Side-chain substitutions in a minibinder for alkylmercury lyase

The target is an alkylmercury lyase from Micrococcales, possibly a single domain of the full protein. Its binding site consists mostly of loops, with a helix contributing at one edge.

Target sequence: MRIEVLYFEGCPNSAEACQRTEVALAALGWGKVAVHMREMRTAEDTKGTPFAGSPTISVDGRDIFPGANPASDLSCRIYQTPNGVAGLPTVDQLKEALINTGL

Starting binder, 84 residues: SNNDEDDPYLTEEMLFRYFSSFLKRNYGIEAKSKEEVAERAYEVLKEMLKSDEPESEKKYLVEVFMFFAKKMGKEEMVEYFRNQ

Folding the sequences together gives this model.
Amino acid sequence: MRIEVLYFEGCPNSAEACQRTEVALAALGWGKVAVHMREMRTAEDTKGTPFAGSPTISVDGRDIFPGANPASDLSCRIYQTPNGVAGLPTVDQLKEALINTGL
Amino acid sequence: SNNDEDDPYLTEEMLFRYFSSFLKRNYGIEAKSKEEVAERAYEVLKEMLKSDEPESEKKYLVEVFMFFAKKMGKEEMVEYFRNQ
Repeated sequence: MRIEVLYFEGCPNSAEACQRTEVALAALGWGKVAVHMREMRTAEDTKGTPFAGSPTISVDGRDIFPGANPASDLSCRIYQTPNGVAGLPTVDQLKEALINTGL
Repeated sequence: SNNDEDDPYLTEEMLFRYFSSFLKRNYGIEAKSKEEVAERAYEVLKEMLKSDEPESEKKYLVEVFMFFAKKMGKEEMVEYFRNQ
């Protein structure tokens, strides 16, 4: 099982995405599972990944928030949360998405 | 709101980058300034509201755009979508 945060350099949200993912994993009893930061340096790097804007969180190469359109450029991702649109998913959303992905 | 950290993570620069990519990807539009991105996104979203796109997608994109327009000081654009 491989958990990745796909991002571009200079994305203000990537470190927090990693931190929230780690919190969600710990809350699920999976605190030993590493979160890997994977930088998209060019549009070419997005090919063959589920990147749908920075940050994208994936498990085994699959976006844990299905329904997003893949992006082939170094774009930002905006999440819909119970409190409106946001630059990151909530920890609760991450927990639910990780469960639904089959962890 | 209860998501104070989420507010700091939804910035004008992020929204500019989002809509710049959105215009290029979906409409083939290469806008070069924040002002141009806001103007062009405003026009395509007005057209999108008339389309057969899912209502949830229309609602999502309009909400995101209203945040961008607000940060850009484009009150007339915000008001337009609020009155729809």

The site includes target residues F8, C11 to N13, E16 and R20, and much of the stretch from L74 to L88. The binder faces it with an N-terminal loop and helices 1 and 3. All structures and binding effects described here are computed, and none has been measured. Each round modifies the current lead, the best design so far, and is judged against it.

Round 1. Y60->F removes a hydroxyl in binder helix 3, where the tyrosine rests against target Q80 and V85. When the substitution is modeled, the complex is stabilized. F60 keeps both contacts and adds target I78, while binder E63 gains a hydrogen bond to the target V85 backbone. A fully nonpolar ring probably suits this hydrophobic patch better. The variant becomes the current lead.

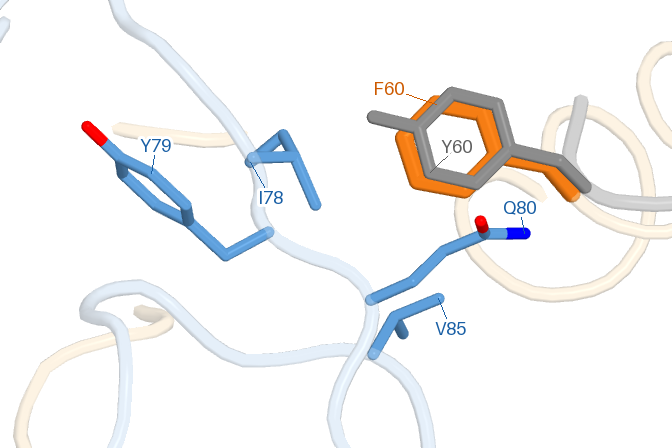
Y60->F beside target I78, Q80 and V85, with the old side chain gray, the new one orange and target residues blue. Here and below, any dashes link polar atoms that lie close in one sampled model; only those that persist from model to model count as bonds in the text.

Round 2. L10->V shortens a binder loop residue that touches target I78, V85 and A86. Once it is made, the predicted interaction is badly undermined. V10 reaches only A86, and binder Y9 and M14 lose contact with target E16 and G87, respectively. Valine seems too short to span the patch, and L10 stays.

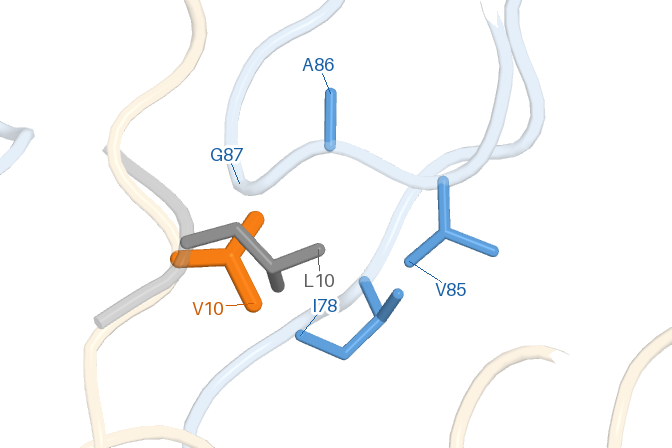
L10->V with target I78, V85, A86 and G87.

Round 3. Y9->F, E13->K and F60->L come together. Binder Y9, in the loop, lies against target N13, E16 and L88; binder E13, in helix 1, has no lasting contact; and F60 covers target I78, Q80 and V85. The predicted outcome for binding is a large loss. F9 keeps its partners and K13 finds none, but L60 retains only Q80, and the hydrogen bond from binder E63 disappears. Position 60 is the likeliest cause, and the lead stands.

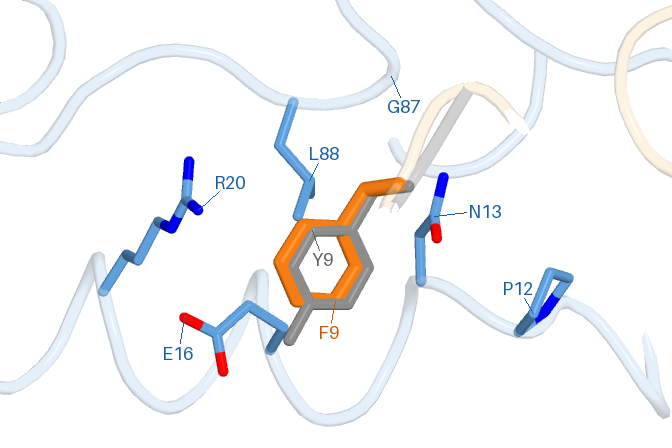
Y9->F with target N13, E16 and L88.

Round 4. Y9->F now comes alone, altering the ring that meets target N13, E16 and L88. Adding it should leave binding about the same. F9 preserves those contacts and the hydrogen bond from its backbone to N13. The hydroxyl looks dispensable, which points to the other substitutions in round 3. The lead keeps Y9.

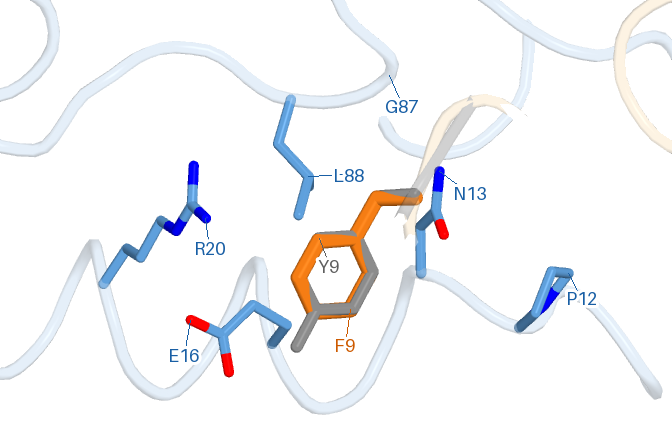
Y9->F near target P12, N13, E16 and L88.

Round 5. R17->Q in helix 1 accompanies E63->D and F67->K in helix 3. R17 touches target F8 and C76 and hydrogen-bonds to the target L74 backbone; the other two touch target V85. Predicted binding goes up. Q17 retains only C76, D63 and K67 still meet V85, and binder L10 adds target G87. The hydrogen bonds from positions 17 and 63 both vanish, so the contacts do not readily explain the gain. All three substitutions are carried forward, with none singled out.

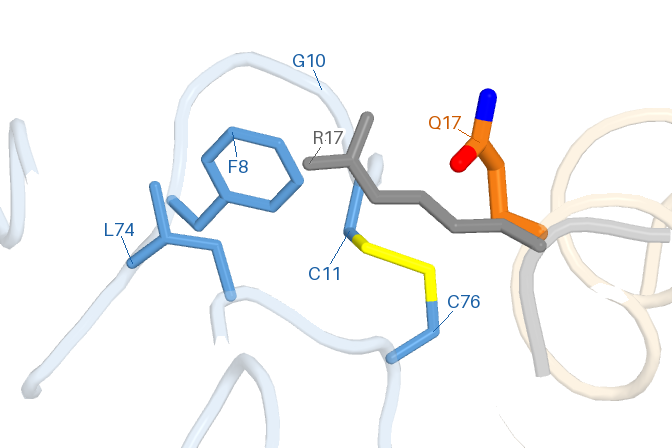
R17->Q with target F8, L74 and C76.

Round 6. V64->A trims a helix 3 residue seated against target I78 and V85. The variant is predicted to bind about equally well. A64 only grazes them, and binder D63 slips off V85, suggesting that these contacts contribute little. The lead keeps V64.

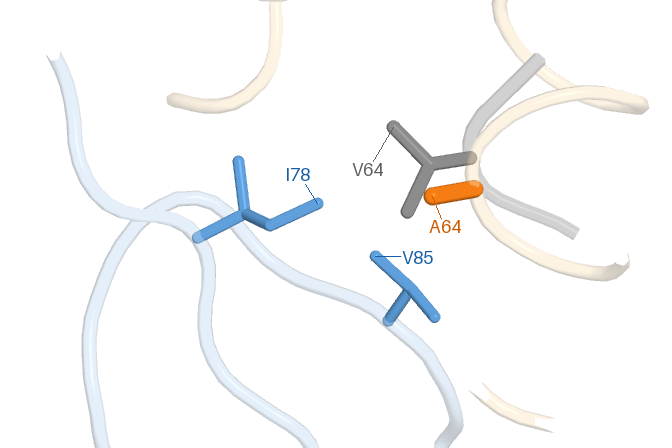
V64->A with target I78 and V85.

Round 7. N3->S changes a binder loop residue with no regular partner, while Y18->L and S21->T alter helix 1. Y18 leans on target I78, and S21 hydrogen-bonds to target D73. When the set is modeled, the complex is greatly destabilized. L18 still meets I78, but T21 loses the hydrogen bond and binder D63 leaves target V85. Either helix substitution could be responsible, and nothing is kept.

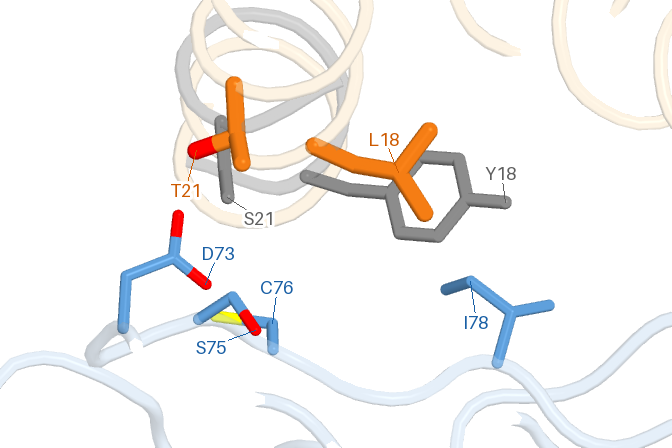
Y18->L and S21->T with target D73, S75 and I78.

Round 8. Y9->Q replaces the ring against target N13, E16 and L88, while F60->D and V64->F change two residues over target I78 and V85. Once they are made, the predicted interaction is severely undermined, and the binder cannot be placed reliably. A charge against hydrophobic side chains, a lost ring or crowding at position 64 might each contribute. The lead is unchanged.

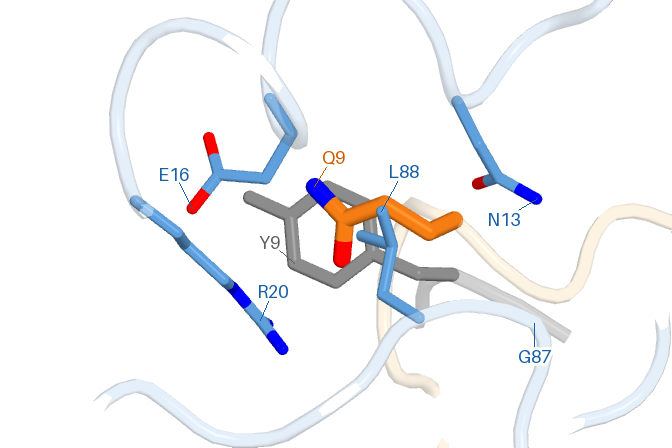
Y9->Q with target N13, E16 and L88.

Round 9. E35->K reverses a charge in helix 2, which has no steady target contact there, and V64->A again trims the residue facing target I78 and V85. Against the current lead, the predicted outcome is a wash. K35 remains unengaged, A64 touches only V85, and binder D63 loses that same partner. A small residue again seems tolerable at 64, though neither substitution is retained.

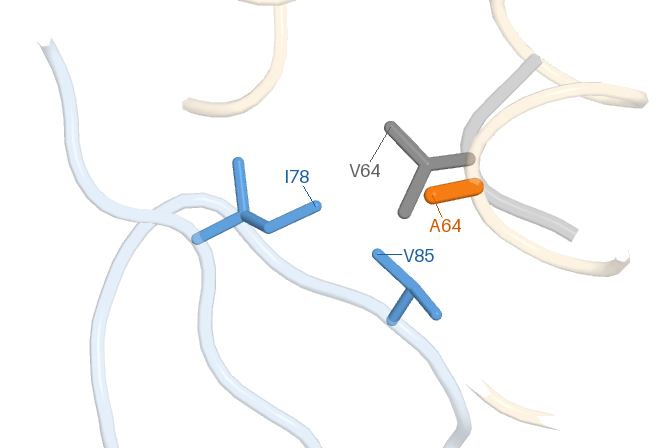
V64->A beside target I78 and V85.

Round 10. T11->I changes a binder loop residue that brushes target P12. It comes with Y18->F and F60->M, at two rings that touch target I78. Together they should make binding much weaker. I11 settles against P12, F18 keeps I78 and binder M14 also reaches it, but M60 leaves I78 and scarcely meets target Q80 and V85. Losing the ring at 60 is a plausible cause, as in round 3, although it is not isolated. The lead stands.

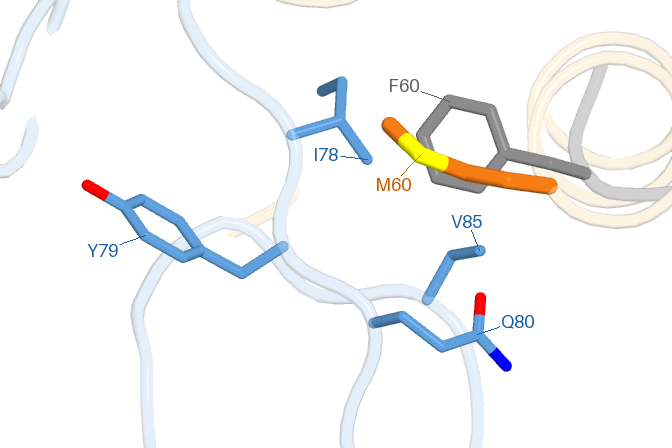
F60->M with target I78, Q80 and V85.

Round 11. N3->G, at an unengaged loop position, joins M14->F and V64->L. M14, in helix 1, contacts target P12, C76 and G87, while V64 contacts target I78 and V85. Predicted binding goes down sharply. F14 adds I78, binder L10 loses it, and L64 loses V85. Binder Q17, Y18 and S21 also shift their contacts. The larger side chains may disturb the fit of their neighbors, and the set is dropped.

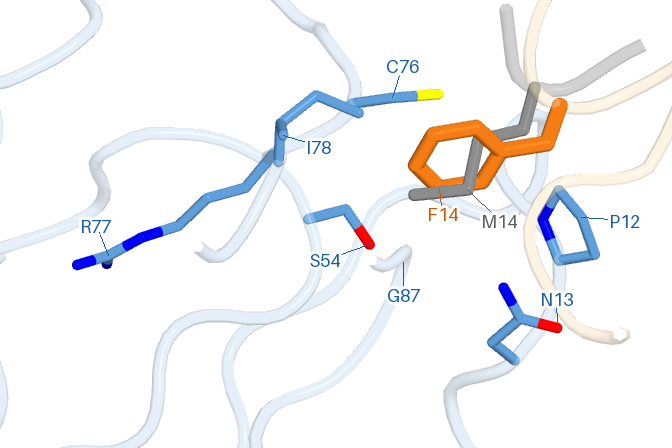
M14->F with target P12, C76, I78 and G87.

Round 12. T11->I returns, paired with R25->K in helix 1. T11 skims target P12, and R25 forms a salt bridge with target D73. This variant is expected to bind worse. I11 rests on P12 and binder M14 gains target I78, but K25 gives up the salt bridge and merely brushes target P70 and A71. Either substitution could be at fault, although T11->I has now appeared in two losing variants. Neither is kept.

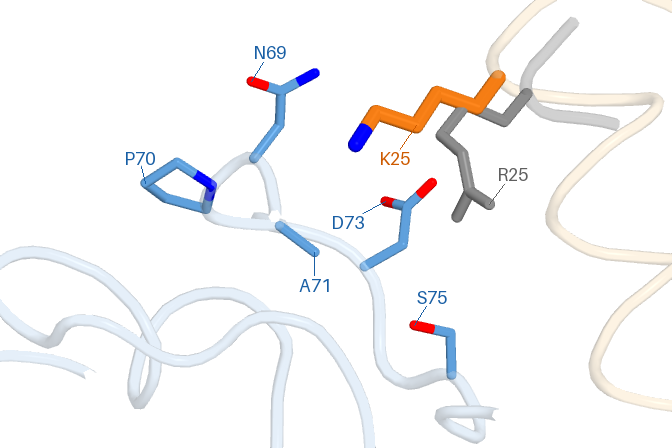
R25->K with target P70, A71 and D73.

Round 13. Q17->N shortens the binder residue against target C76, and R25->A removes the side chain paired with target D73. When both are modeled, the complex is stabilized. N17 stays against C76 and adds a hydrogen bond to its backbone, while binder A25 and S21 no longer bond to D73. The shorter amide may be better positioned, though its effect is not isolated. The salt bridge appears dispensable, so its loss alone is a doubtful explanation for round 12. Both substitutions enter the current lead.

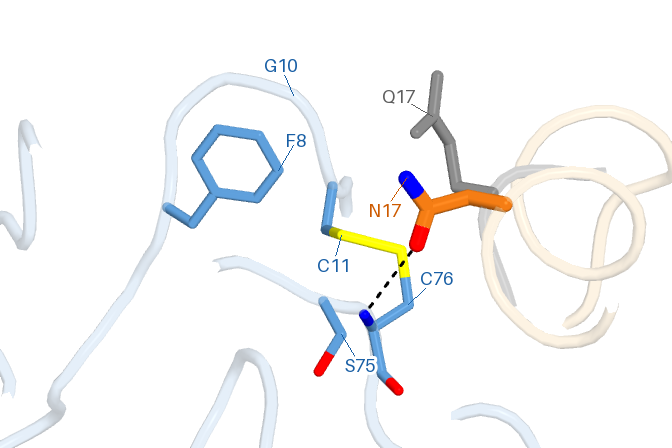
Q17->N with target C11, S75 and C76.

Round 14. Y9->R puts a charge where the tyrosine meets target N13, E16 and L88, and F60->W enlarges the ring over target I78, Q80 and V85. Once both are made, the predicted interaction is heavily undermined. No dependable bound arrangement emerges, so poorer packing at 9 and crowding at 60 are only possibilities. The lead is unchanged.

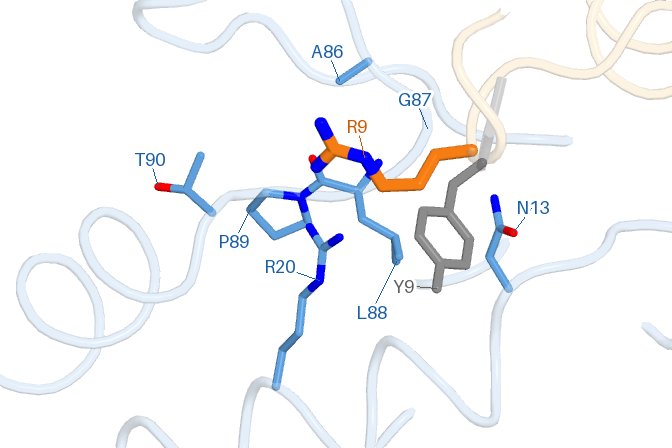
Y9->R, overlaid on the earlier design's pose, with target N13, R20 and L88.

Round 15. D7->Y replaces a binder loop residue that touches target A86 and hydrogen-bonds to the target G87 backbone. The predicted outcome for binding is a large loss, with the binder's position left uncertain. Since this substitution comes alone, the effect belongs to position 7. The small aspartate probably anchors the loop in a way that a bulky ring cannot, and it stays.

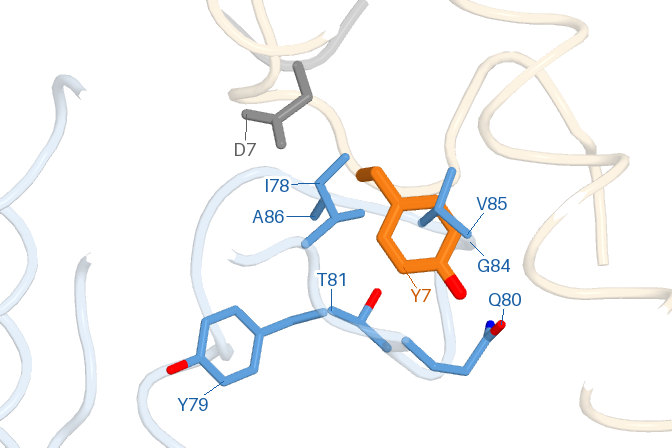
D7->Y, overlaid on the earlier design's pose, with target G84, V85 and A86.

Round 16. Y9->E changes the ring beside target N13, E16 and L88, L15->F enlarges a helix 1 residue that grazes target I78, and F60->Y restores the hydroxyl near target Q80 and V85. Adding them should make binding much weaker. There is no trustworthy complex to inspect. Binder E9 might repel target E16, and round 1 already favors phenylalanine at 60, but the effects cannot be separated. None is kept.

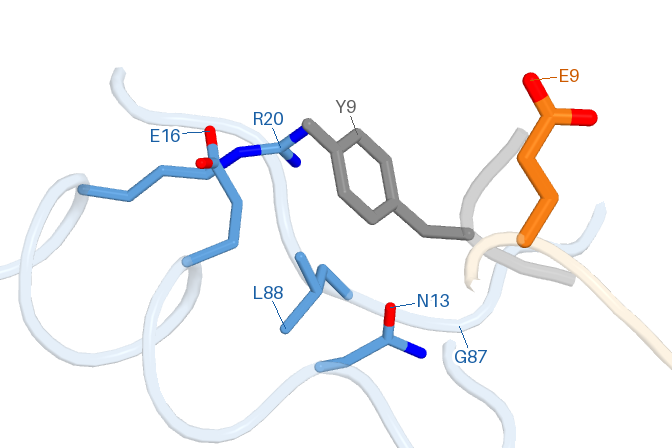
Y9->E with target N13, E16 and L88.

The best design overall is the lead from round 13, which is predicted to bind far better than the start. It carries R17->N, R25->A, Y60->F, E63->D and F67->K.

Final sequence: SNNDEDDPYLTEEMLFNYFSSFLKANYGIEAKSKEEVAERAYEVLKEMLKSDEPESEKKFLVDVFMKFAKKMGKEEMVEYFRNQ

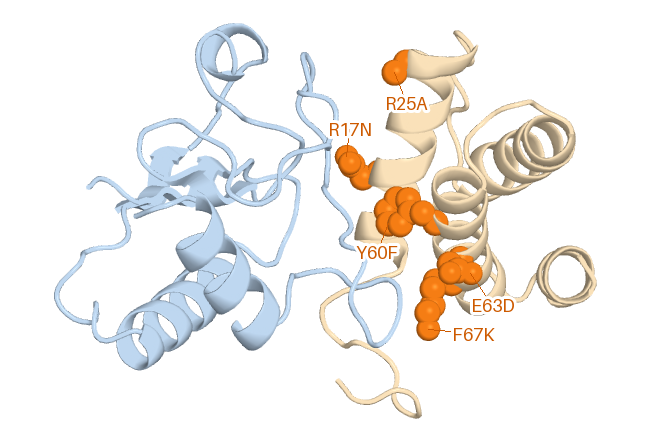
The final complex, with the target pale blue, the binder pale orange and side chains that differ from the start as orange spheres.

The predictions favor a binder that covers target I78 and V85 with well-fitted hydrophobic side chains. Single substitutions support leucine over valine at binder position 10 and phenylalanine over tyrosine at 60. Binder M14 and Y18 also seem worth keeping, though they change only in combinations. Position 64 accepts valine or alanine, and position 9 accepts tyrosine or phenylalanine against target N13, E16 and L88.

Around that core, the predictions favor short polar side chains that reach the target backbone: binder D7 to target G87 and, less certainly, binder N17 to target C76. Binder D63 and K67 are accommodated beside target V85, and bonds to target D73 appear optional. The clearest changes to avoid are valine at binder position 10 and tyrosine at 7. Combined substitutions also argue against giving up the ring at 9, replacing F60, or enlarging positions 14 and 64 together.